Student: The target is the fibronectin type III domain-containing protein from Natrinema zhouii, and the binder is an antibody Fv.
Target sequence: MNDNNSEGEFTLHRDGSQIATLDFSETQYTDTGTTADGEKYDYTLERDTGDATASSGVSSAMTELPAPTSLSADAVSTTEVDLSWTATHNNGDTRVEYRESDAGSWTTFSTISRNTEAETVTGLLNGEQYDARVVAQTDHTETEDQ
Starting design, heavy and light chains: VH: QVQLQESGPGLVKPSETLSLTCTVSGGSINIGTNPLGWIRQPPGKGLEWIGSIGFTGRTSYNPSLKSRVTISVDTSKNQFSLKMNSMTAADTAVYYCARYGDNDGGVISVYDSRYFDYWGQGTLVTVSS VL: QSALTQPPSVSGAPGQRVAISCTGSSANIGVYGRVHWYQQLPRTAPKLLIYGTNKRPSGVPDRFSGSQSGTSASLVITGLQPEDEADYFCQSFDRSLFADVFGTGTKVTVL

Folding the sequences together gives this model.
């Protein structure tokens, strides 16, 4: 332990649990222990000089949420479309959405397990044009393929 | 890169059943990520869509051929097949397998992805005694 | 009876502009019917040239462009090159037939 590198040490906490000890000269830290996609983590620094302990305010960061990829569609009747995609995220779930092609907003058809890679959208109207998309989501963020 | 290769007999007798197989390589596993189709072209003439099979195994057929065409998939071999019964001289053509294209970005317009981005080289099938 | 009709042939000198029409109906070209184009060189398989009416796949030169108006579509080749001599086919989905349909084909000749 470097006991005189600066005026003591910081302990870095993630969601209340210590993950590292830093000296005062360190100005950044990369947290490689966060493996959940699209998840928010709260960080605090605690300084202990032997006489007192002080804590920083909470600083938050969010891991990336990979979007589903390779969306394909097969119109199997005038009222049904089979969708297929590659699931990419390890946290949260997947939302399947559709809209009439001129609409400004999306309708949720279903919310399904993150590991599911297919869905059949039903109840479409004959003669209308529809768009579809697949959205990865967590409690904190959401993404769709660009 | 995705590659498609047709295989099967080049000569079929009248009234017999044509059976062709298309092997997909270099692409997604199990053929089940993009719909697949069969198209034919009589010598010196235009293209005719025969039918398609989607990633759930559901099929669509050209109404003019529907009564005698079956398309099927074998995901374990990454292959799909065409059977066409009651062959006549009018069915002499180059037969192509092809893959329907991906969407353009993360949003798919339901009918706009019905184009063919990869084609096999084609196989000539002659119907003759 | 083809659902999509094209002129049998068009021609131009190198460097010129040629246009190929594809005439359909409200069942296959229109607000909800997009048109795709294929180039077929002699004794080869068709190759995707334009999809979604006006989009070029990677590797297709920008001298190829597509457009759509009403129940018709057009492929335009600017700066015509000798290697553009080929057959060209349009294609769309026909919602009345529930079938993919190809145009009658157009031979482009470079003079």
């Amino acid at each position: 332990m470097n006991d005189n590198n600066s005026e003591g040490e910081f302990t870095l906490h993630r969601d209340g649990s210590q993950i590292a000890t830093l000296d005062f000269s360190e100005t950044q830290y990369t947290d490689t222990g966060t493996t959940a996609d699209g998840e928010k983590y709260d960080y605090t620094l605690e300084r202990d000089t032997g006489d007192a302990t002080a804590s920083s305010g909470v600083s938050s960061a969010m891991t990336e949420l990979p979007a589903p990829t390779s969306l394909s569609a097969d119109a199997v009747s005038t009222t049904e479309v089979d969708l297929s995609w590659t699931a990419t995220h390890n946290n949260g779930d997947t939302r399947v959405e559709y809209r009439e092609s001129d609409a400004g907003s999306w309708t949720t058809f279903s919310t399904i397990s993150r590991n599911t890679e297919a869905e059949t959208v039903t109840g479409l109207l004959n003669g209308e044009q529809y768009d579809a998309r697949v959205v990865a989501q967590t409690d904190h963020t959401e993404t769709e393929d660009q | 890169q995705v590659q498609l290769q047709e295989s099967g007999p080049g000569l079929v007798k009248p009234s017999e059943t044509l059976s062709l197989t298309c092997t997909v390589s270099g692409g997604s596993i199990n053929i089940g990520t993009n719909p697949l189709g069969w198209i034919r072209q009589p010598p010196g003439k235009g293209l005719e869509w025969i039918g398609s099979i989607g990633f759930t195994g559901r099929t669509s057929y050209n109404p003019s051929l529907k009564s005698r065409v079956t398309i099927s998939v074998d995901t374990s071999k990454n292959q799909f097949s065409l059977k066409m019964n009651s062959m006549t001289a009018a069915d002499t053509a180059v037969y192509y397998c092809a893959r329907y294209g991906d969407n353009d970005g993360g949003v798919i317009s339901v009918y706009d992805s019905r184009y063919f981005d990869y084609w096999g080289q084609g196989t000539l099938v002659t119907v003759s005694s | 009876q083809s659902a999509l009709t094209q002129p049998p042939s068009v021609s131009g000198a190198p460097g010129q502009r040629v246009a190929i029409s594809c005439t359909g109906s409200s069942a296959n070209i229109g607000v909800y019917g997009r048109v795709h184009w294929y180039q077929q060189l002699p004794r080869t398989a068709p190759k995707l040239l334009i999809y979604g009416t006006n989009k070029r796949p990677s590797g297709v030169p920008d001298r190829f462009s597509g457009s759509q108006s009403g129940t018709s579509a057009s492929l335009v080749i600017t700066g015509l090159q000798p290697e553009d001599e080929a057959d060209y086919f349009c294609q769309s989905f026909d919602r009345s037939l529930f079938a993919d349909v190809f145009g009658t084909g157009t031979k482009v000749t470079v003079l």
No one has measured how tightly any of these designs bind; the structures and the outcomes are all computed predictions.

Student: Counting residues in sequence along each chain, the first mutation is heavy F55I in CDR-H2, which swaps an aromatic ring for a smaller, branched aliphatic chain. How does it fare against the starting design?

Tutor: Predicted binding is reduced, so the starting design remains the best design so far. Heavy F55 lies against a broad patch of the target: S72, A73, D74, D82, L83 and S84. With isoleucine, the model finds no settled placement for the side chain, so none of those contacts can be counted on. A likely reason is that isoleucine is too small to cover a patch that the flat ring spans.

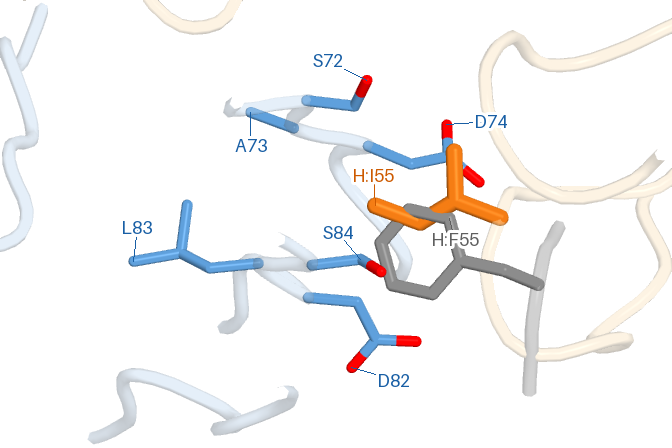
Close-up of heavy F55I, with the old side chain in gray, the new one in orange and target residues S72, A73, D74, D82, L83 and S84 in blue. Only one of the repeated predictions is pictured each time, with dashes for its possible hydrogen bonds; the description keeps to bonds found in a majority of the models.

Student: Next is heavy G105D in CDR-H3. It gives a bare glycine a negatively charged side chain. What happens?

Tutor: Predicted binding is unchanged, and the mutation is not carried forward. Heavy G105 only grazes target D145 and Q146, and D105 does the same. The aspartate seems to find no new partner, and its charge, though close to the acidic D145, carries no visible penalty in the prediction.

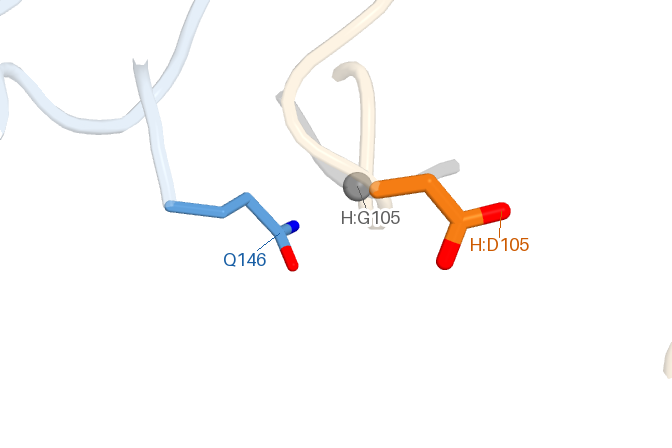
Close-up of heavy G105D beside target residue Q146.

Student: Heavy I108V, also in CDR-H3, trims one carbon from a hydrophobic side chain. Does that matter?

Tutor: The mutant is expected to be a stronger binder, and it becomes the best design so far. Heavy I108 sits against target L71, S72, A73 and A132, and its backbone hydrogen-bonds with the backbone of A132. V108 keeps that hydrogen bond and all the packing except S72, while neighbouring heavy V110 gains contact with A75. Perhaps the slimmer valine lets the loop settle more closely, though the contact changes are too small to prove it.

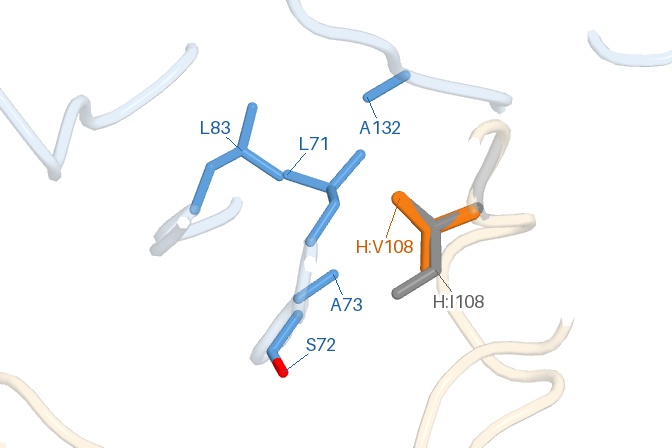
Close-up of heavy I108V with target residues L71, S72, A73, L83 and A132.

Student: With V108 in place, heavy Y111N replaces a large aromatic residue of CDR-H3 with a small polar one. What is the verdict?

Tutor: Computed binding goes down sharply, and Y111 stays. The tyrosine packs against target A75 and Q129; the asparagine merely brushes them. Asparagine is probably too short, and too polar beside an alanine, to replace the lost packing.

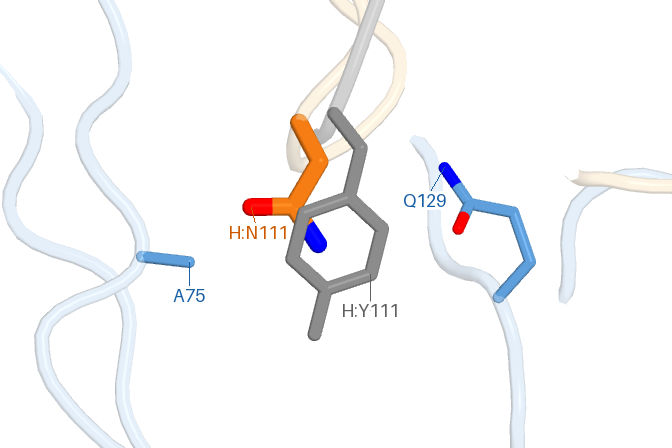
Close-up of heavy Y111N with target residues A75 and Q129.

Student: Heavy S60L, in CDR-H2, goes the other way, from small and polar to larger and greasy. How does this design compare?

Tutor: The modelled interaction gets stronger, and L60 joins V108 in the best design so far. The direct change is modest: S60 grazes target A75, and L60 lightly touches A75 and V76. More changes in the light chain, where Y32 now packs on D102 and its backbone hydrogen-bonds to Q129, while the R95 side chain hydrogen-bonds to the backbone of G127. Two contacts disappear, heavy V110 with A75 and light F98 with V76. Leucine plausibly suits the nonpolar A75 and V76, but the contacts don't show how it would bring about the light-chain gains.

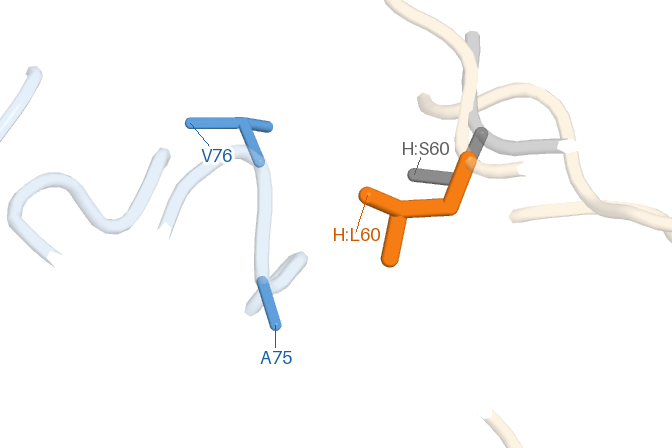
Close-up of heavy S60L with target residues A75 and V76.

Student: Now a light-chain mutation, F98L in CDR-L3. It stays hydrophobic but loses the ring. Is that enough?

Tutor: It is expected to be a weaker binder, so F98 is kept. The phenylalanine packs on target A75, S77 and T78; the leucine holds S77 and T78 but lets go of A75. Elsewhere, heavy Y111 loses its packing on Q129, and light Y32 loses both its packing on D102 and its backbone hydrogen bond to Q129. The smaller leucine probably fills this spot less well than the ring.

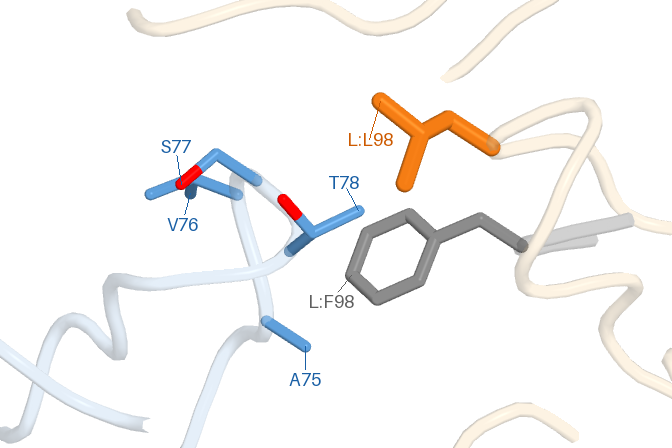
Close-up of light F98L with target residues A75, V76, S77 and T78.

Student: Heavy G32K puts a long, positively charged side chain into CDR-H1. The target has plenty of acidic residues, so what does the lysine do?

Tutor: Very little: predicted binding is unchanged, and G32 stays. The glycine only grazes target S84, and the lysine makes no steady contact with the target at all. A positive charge can help only if it reaches an acidic partner, and this one apparently doesn't.

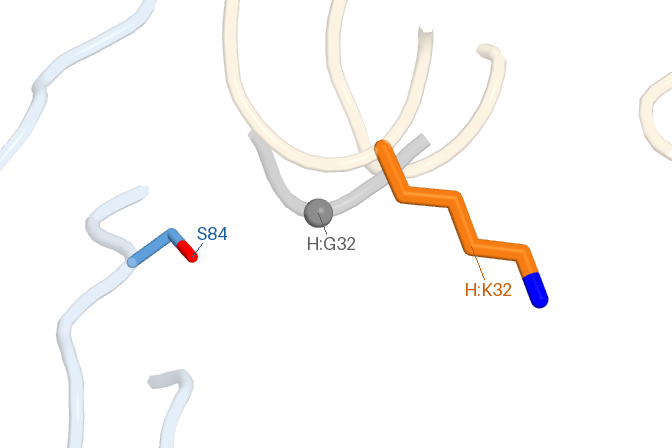
Close-up of heavy G32K near target residue S84.

Student: Back at heavy 111, Y111I offers a hydrophobic side chain where asparagine was polar. Does it do the tyrosine's job?

Tutor: No, predicted binding is again greatly reduced, and the best design so far is unaltered. Like N111, I111 only brushes target A75 and Q129. Light F98 gains V76, but the light chain loses the Y32 backbone hydrogen bond to Q129 and the R95 hydrogen bond to the backbone of G127. Since a polar and a greasy replacement both fail, the position seems to need tyrosine's large aromatic side chain, not just hydrophobicity.

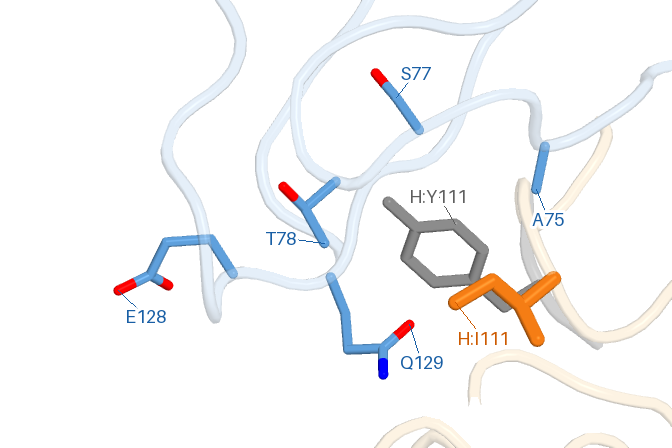
Close-up of heavy Y111I with target residues A75, S77, T78, E128 and Q129.

Student: Heavy R114Q, at the far end of CDR-H3, keeps a fairly long polar side chain but removes the positive charge. What follows?

Tutor: A large drop in predicted binding, so R114 is retained. The arginine forms a salt bridge with target D74; the glutamine only skims A75. Light Y32 also loses its packing on D102 and its backbone hydrogen bond to Q129. The main cause is probably the missing charge, because neutral glutamine cannot form a salt bridge with an aspartate.

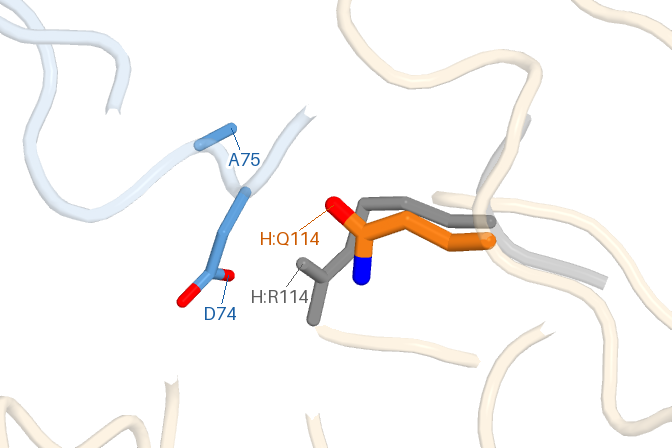
Close-up of heavy R114Q with target residues D74 and A75.

Student: Heavy V110L, in the middle of CDR-H3, adds one carbon to an aliphatic side chain. Better or worse?

Tutor: Neither; the modelled interaction is about as strong as before, and V110 stays. Both residues pack on target V81 and Y130 and share a backbone-to-backbone hydrogen bond with Y130. The leucine design adds a backbone hydrogen bond from residue 110 to Q129, a light R95 hydrogen bond to Q129 and light F98 packing on V76. It gives up heavy Y111's packing on Q129, light Y32's backbone hydrogen bond to Q129 and R95's bond to the backbone of G127. Gains and losses appear to offset each other.

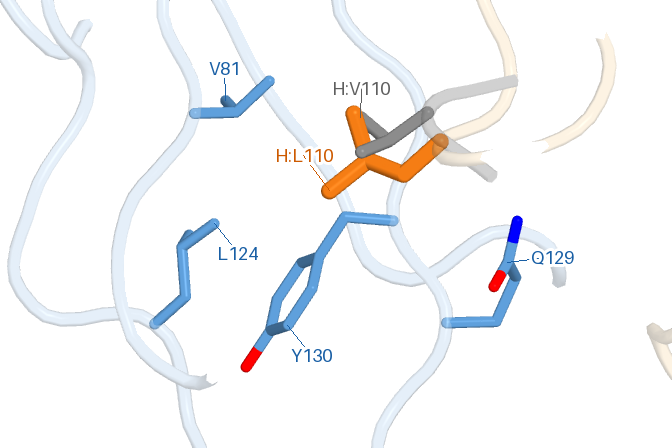
Close-up of heavy V110L with target residues V81, L124, Q129 and Y130.

Student: Heavy N103F, near the start of CDR-H3, swaps a modest polar residue for a big aromatic one. How does that turn out?

Tutor: It is expected to be a much weaker binder, and N103 remains. This is instructive, because the new residue makes more contact itself: N103 barely meets target L71, whereas F103 packs on S72 and A73. Meanwhile, light Y32 loses its packing on D102 and light R95 its hydrogen bond to the backbone of G127. The bulky ring may be disturbing the fit around it, but the listed contacts don't fully account for so large a fall.

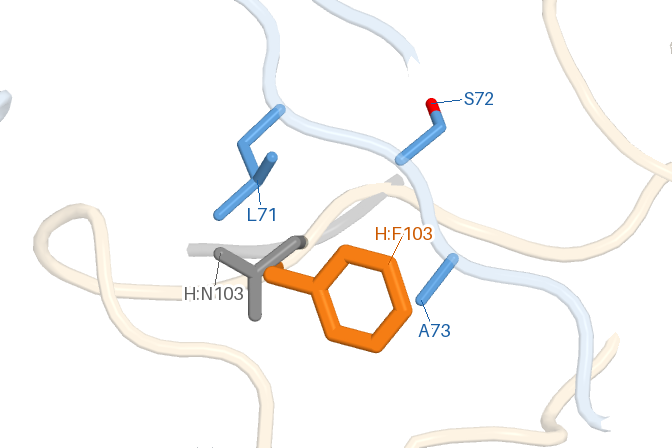
Close-up of heavy N103F with target residues L71, S72 and A73.

Student: Heavy V110I returns to the middle of CDR-H3 with another slightly larger aliphatic side chain. Any change?

Tutor: Predicted binding holds level, and the valine is kept. I110 has the same packing on target V81 and Y130 and the same backbone-to-backbone hydrogen bond with Y130. Light Y32 picks up a hydrogen bond to D102, with no visible benefit overall. Together with V110L, this suggests that the site accepts aliphatic side chains of slightly different size.

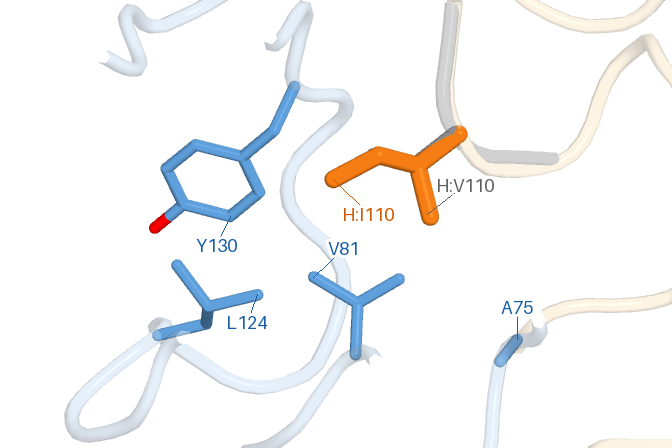
Close-up of heavy V110I with target residues A75, V81, L124 and Y130.

Student: Heavy G105A adds just a methyl group where aspartate was tried earlier. Is it as neutral?

Tutor: It isn't; computed binding goes down, and G105 stays. The alanine still grazes target Q146 but no longer touches D145. Light Y32 gains a hydrogen bond to D102 and loses its backbone hydrogen bond to Q129. Size alone can't be the reason, since the larger aspartate is tolerated, and the contacts leave the difference unexplained.

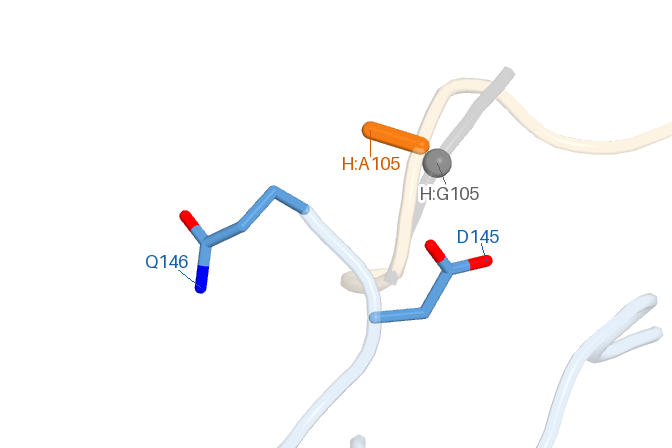
Close-up of heavy G105A with target residues D145 and Q146.

Student: Next door, heavy G106L places a bulky hydrophobic side chain where there was none. What does the prediction say?

Tutor: Predicted binding is reduced severely, and G106 is kept. The glycine shares a backbone-to-backbone hydrogen bond with target D145. L106 loses it and packs on Q146 instead. The leucine's bulk probably keeps the backbone from its former position, and the new packing doesn't make up for that.

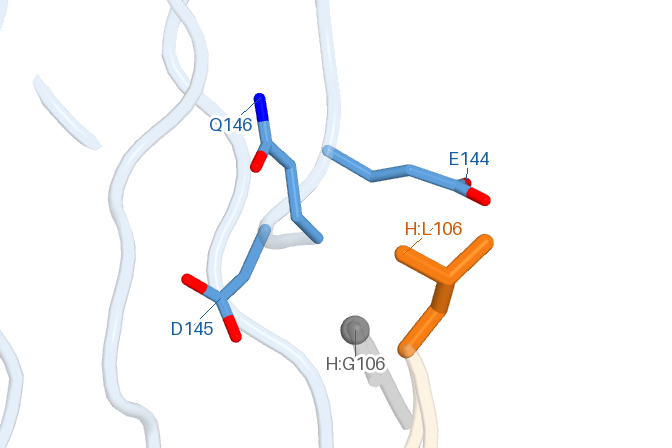
Close-up of heavy G106L with target residues E144, D145 and Q146.

Student: Which design comes out on top, then?

Tutor: The one carrying heavy I108V and S60L together. It is predicted to bind far better than the starting design, though its modelled interface is only moderately confident.
Best design, heavy and light chains: VH: QVQLQESGPGLVKPSETLSLTCTVSGGSINIGTNPLGWIRQPPGKGLEWIGSIGFTGRTLYNPSLKSRVTISVDTSKNQFSLKMNSMTAADTAVYYCARYGDNDGGVVSVYDSRYFDYWGQGTLVTVSS VL: QSALTQPPSVSGAPGQRVAISCTGSSANIGVYGRVHWYQQLPRTAPKLLIYGTNKRPSGVPDRFSGSQSGTSASLVITGLQPEDEADYFCQSFDRSLFADVFGTGTKVTVL

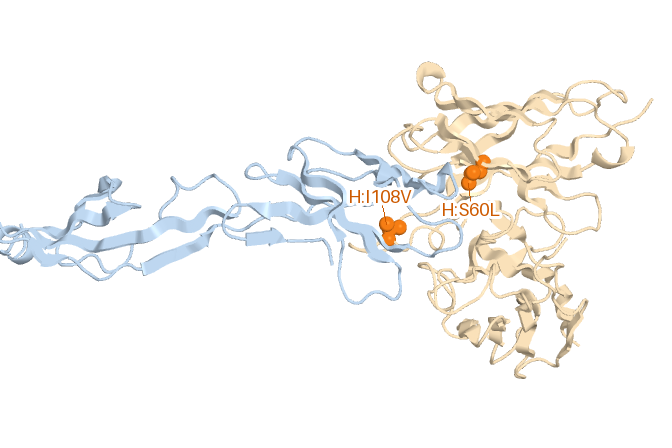
The whole final complex, with the target in pale blue, the binder in pale orange and the side chains that differ from the start as orange spheres.

Student: What does this target want from a binder?

Tutor: The predictions favor aromatic side chains at three places: heavy F55 over the patch from S72 to S84, heavy Y111 against A75 and Q129, and light F98 by A75, S77 and T78. Smaller replacements lose ground at each, most steeply at 111.

They also favor positive charge where it meets the target's acids. Heavy R114 pairs with D74, and losing that charge is costly. Heavy R58 pairs with E80 and D82, though no mutation tests it. Charge that finds no partner, as at heavy 32, adds nothing.

Along the middle of CDR-H3, compact aliphatic residues suit the target: valine is preferred to isoleucine at 108, while 110 takes valine, leucine or isoleucine equally well. Leucine at heavy 60 helps, for reasons only partly visible.

What to avoid is bulk at heavy 103 and 106, judging by the one large residue tried at each. Glycine is the safe choice at 105, where aspartate is neutral and alanine harmful. And new contacts alone are a poor guide: F103 and L106 both gain packing, yet both designs are predicted to bind much worse.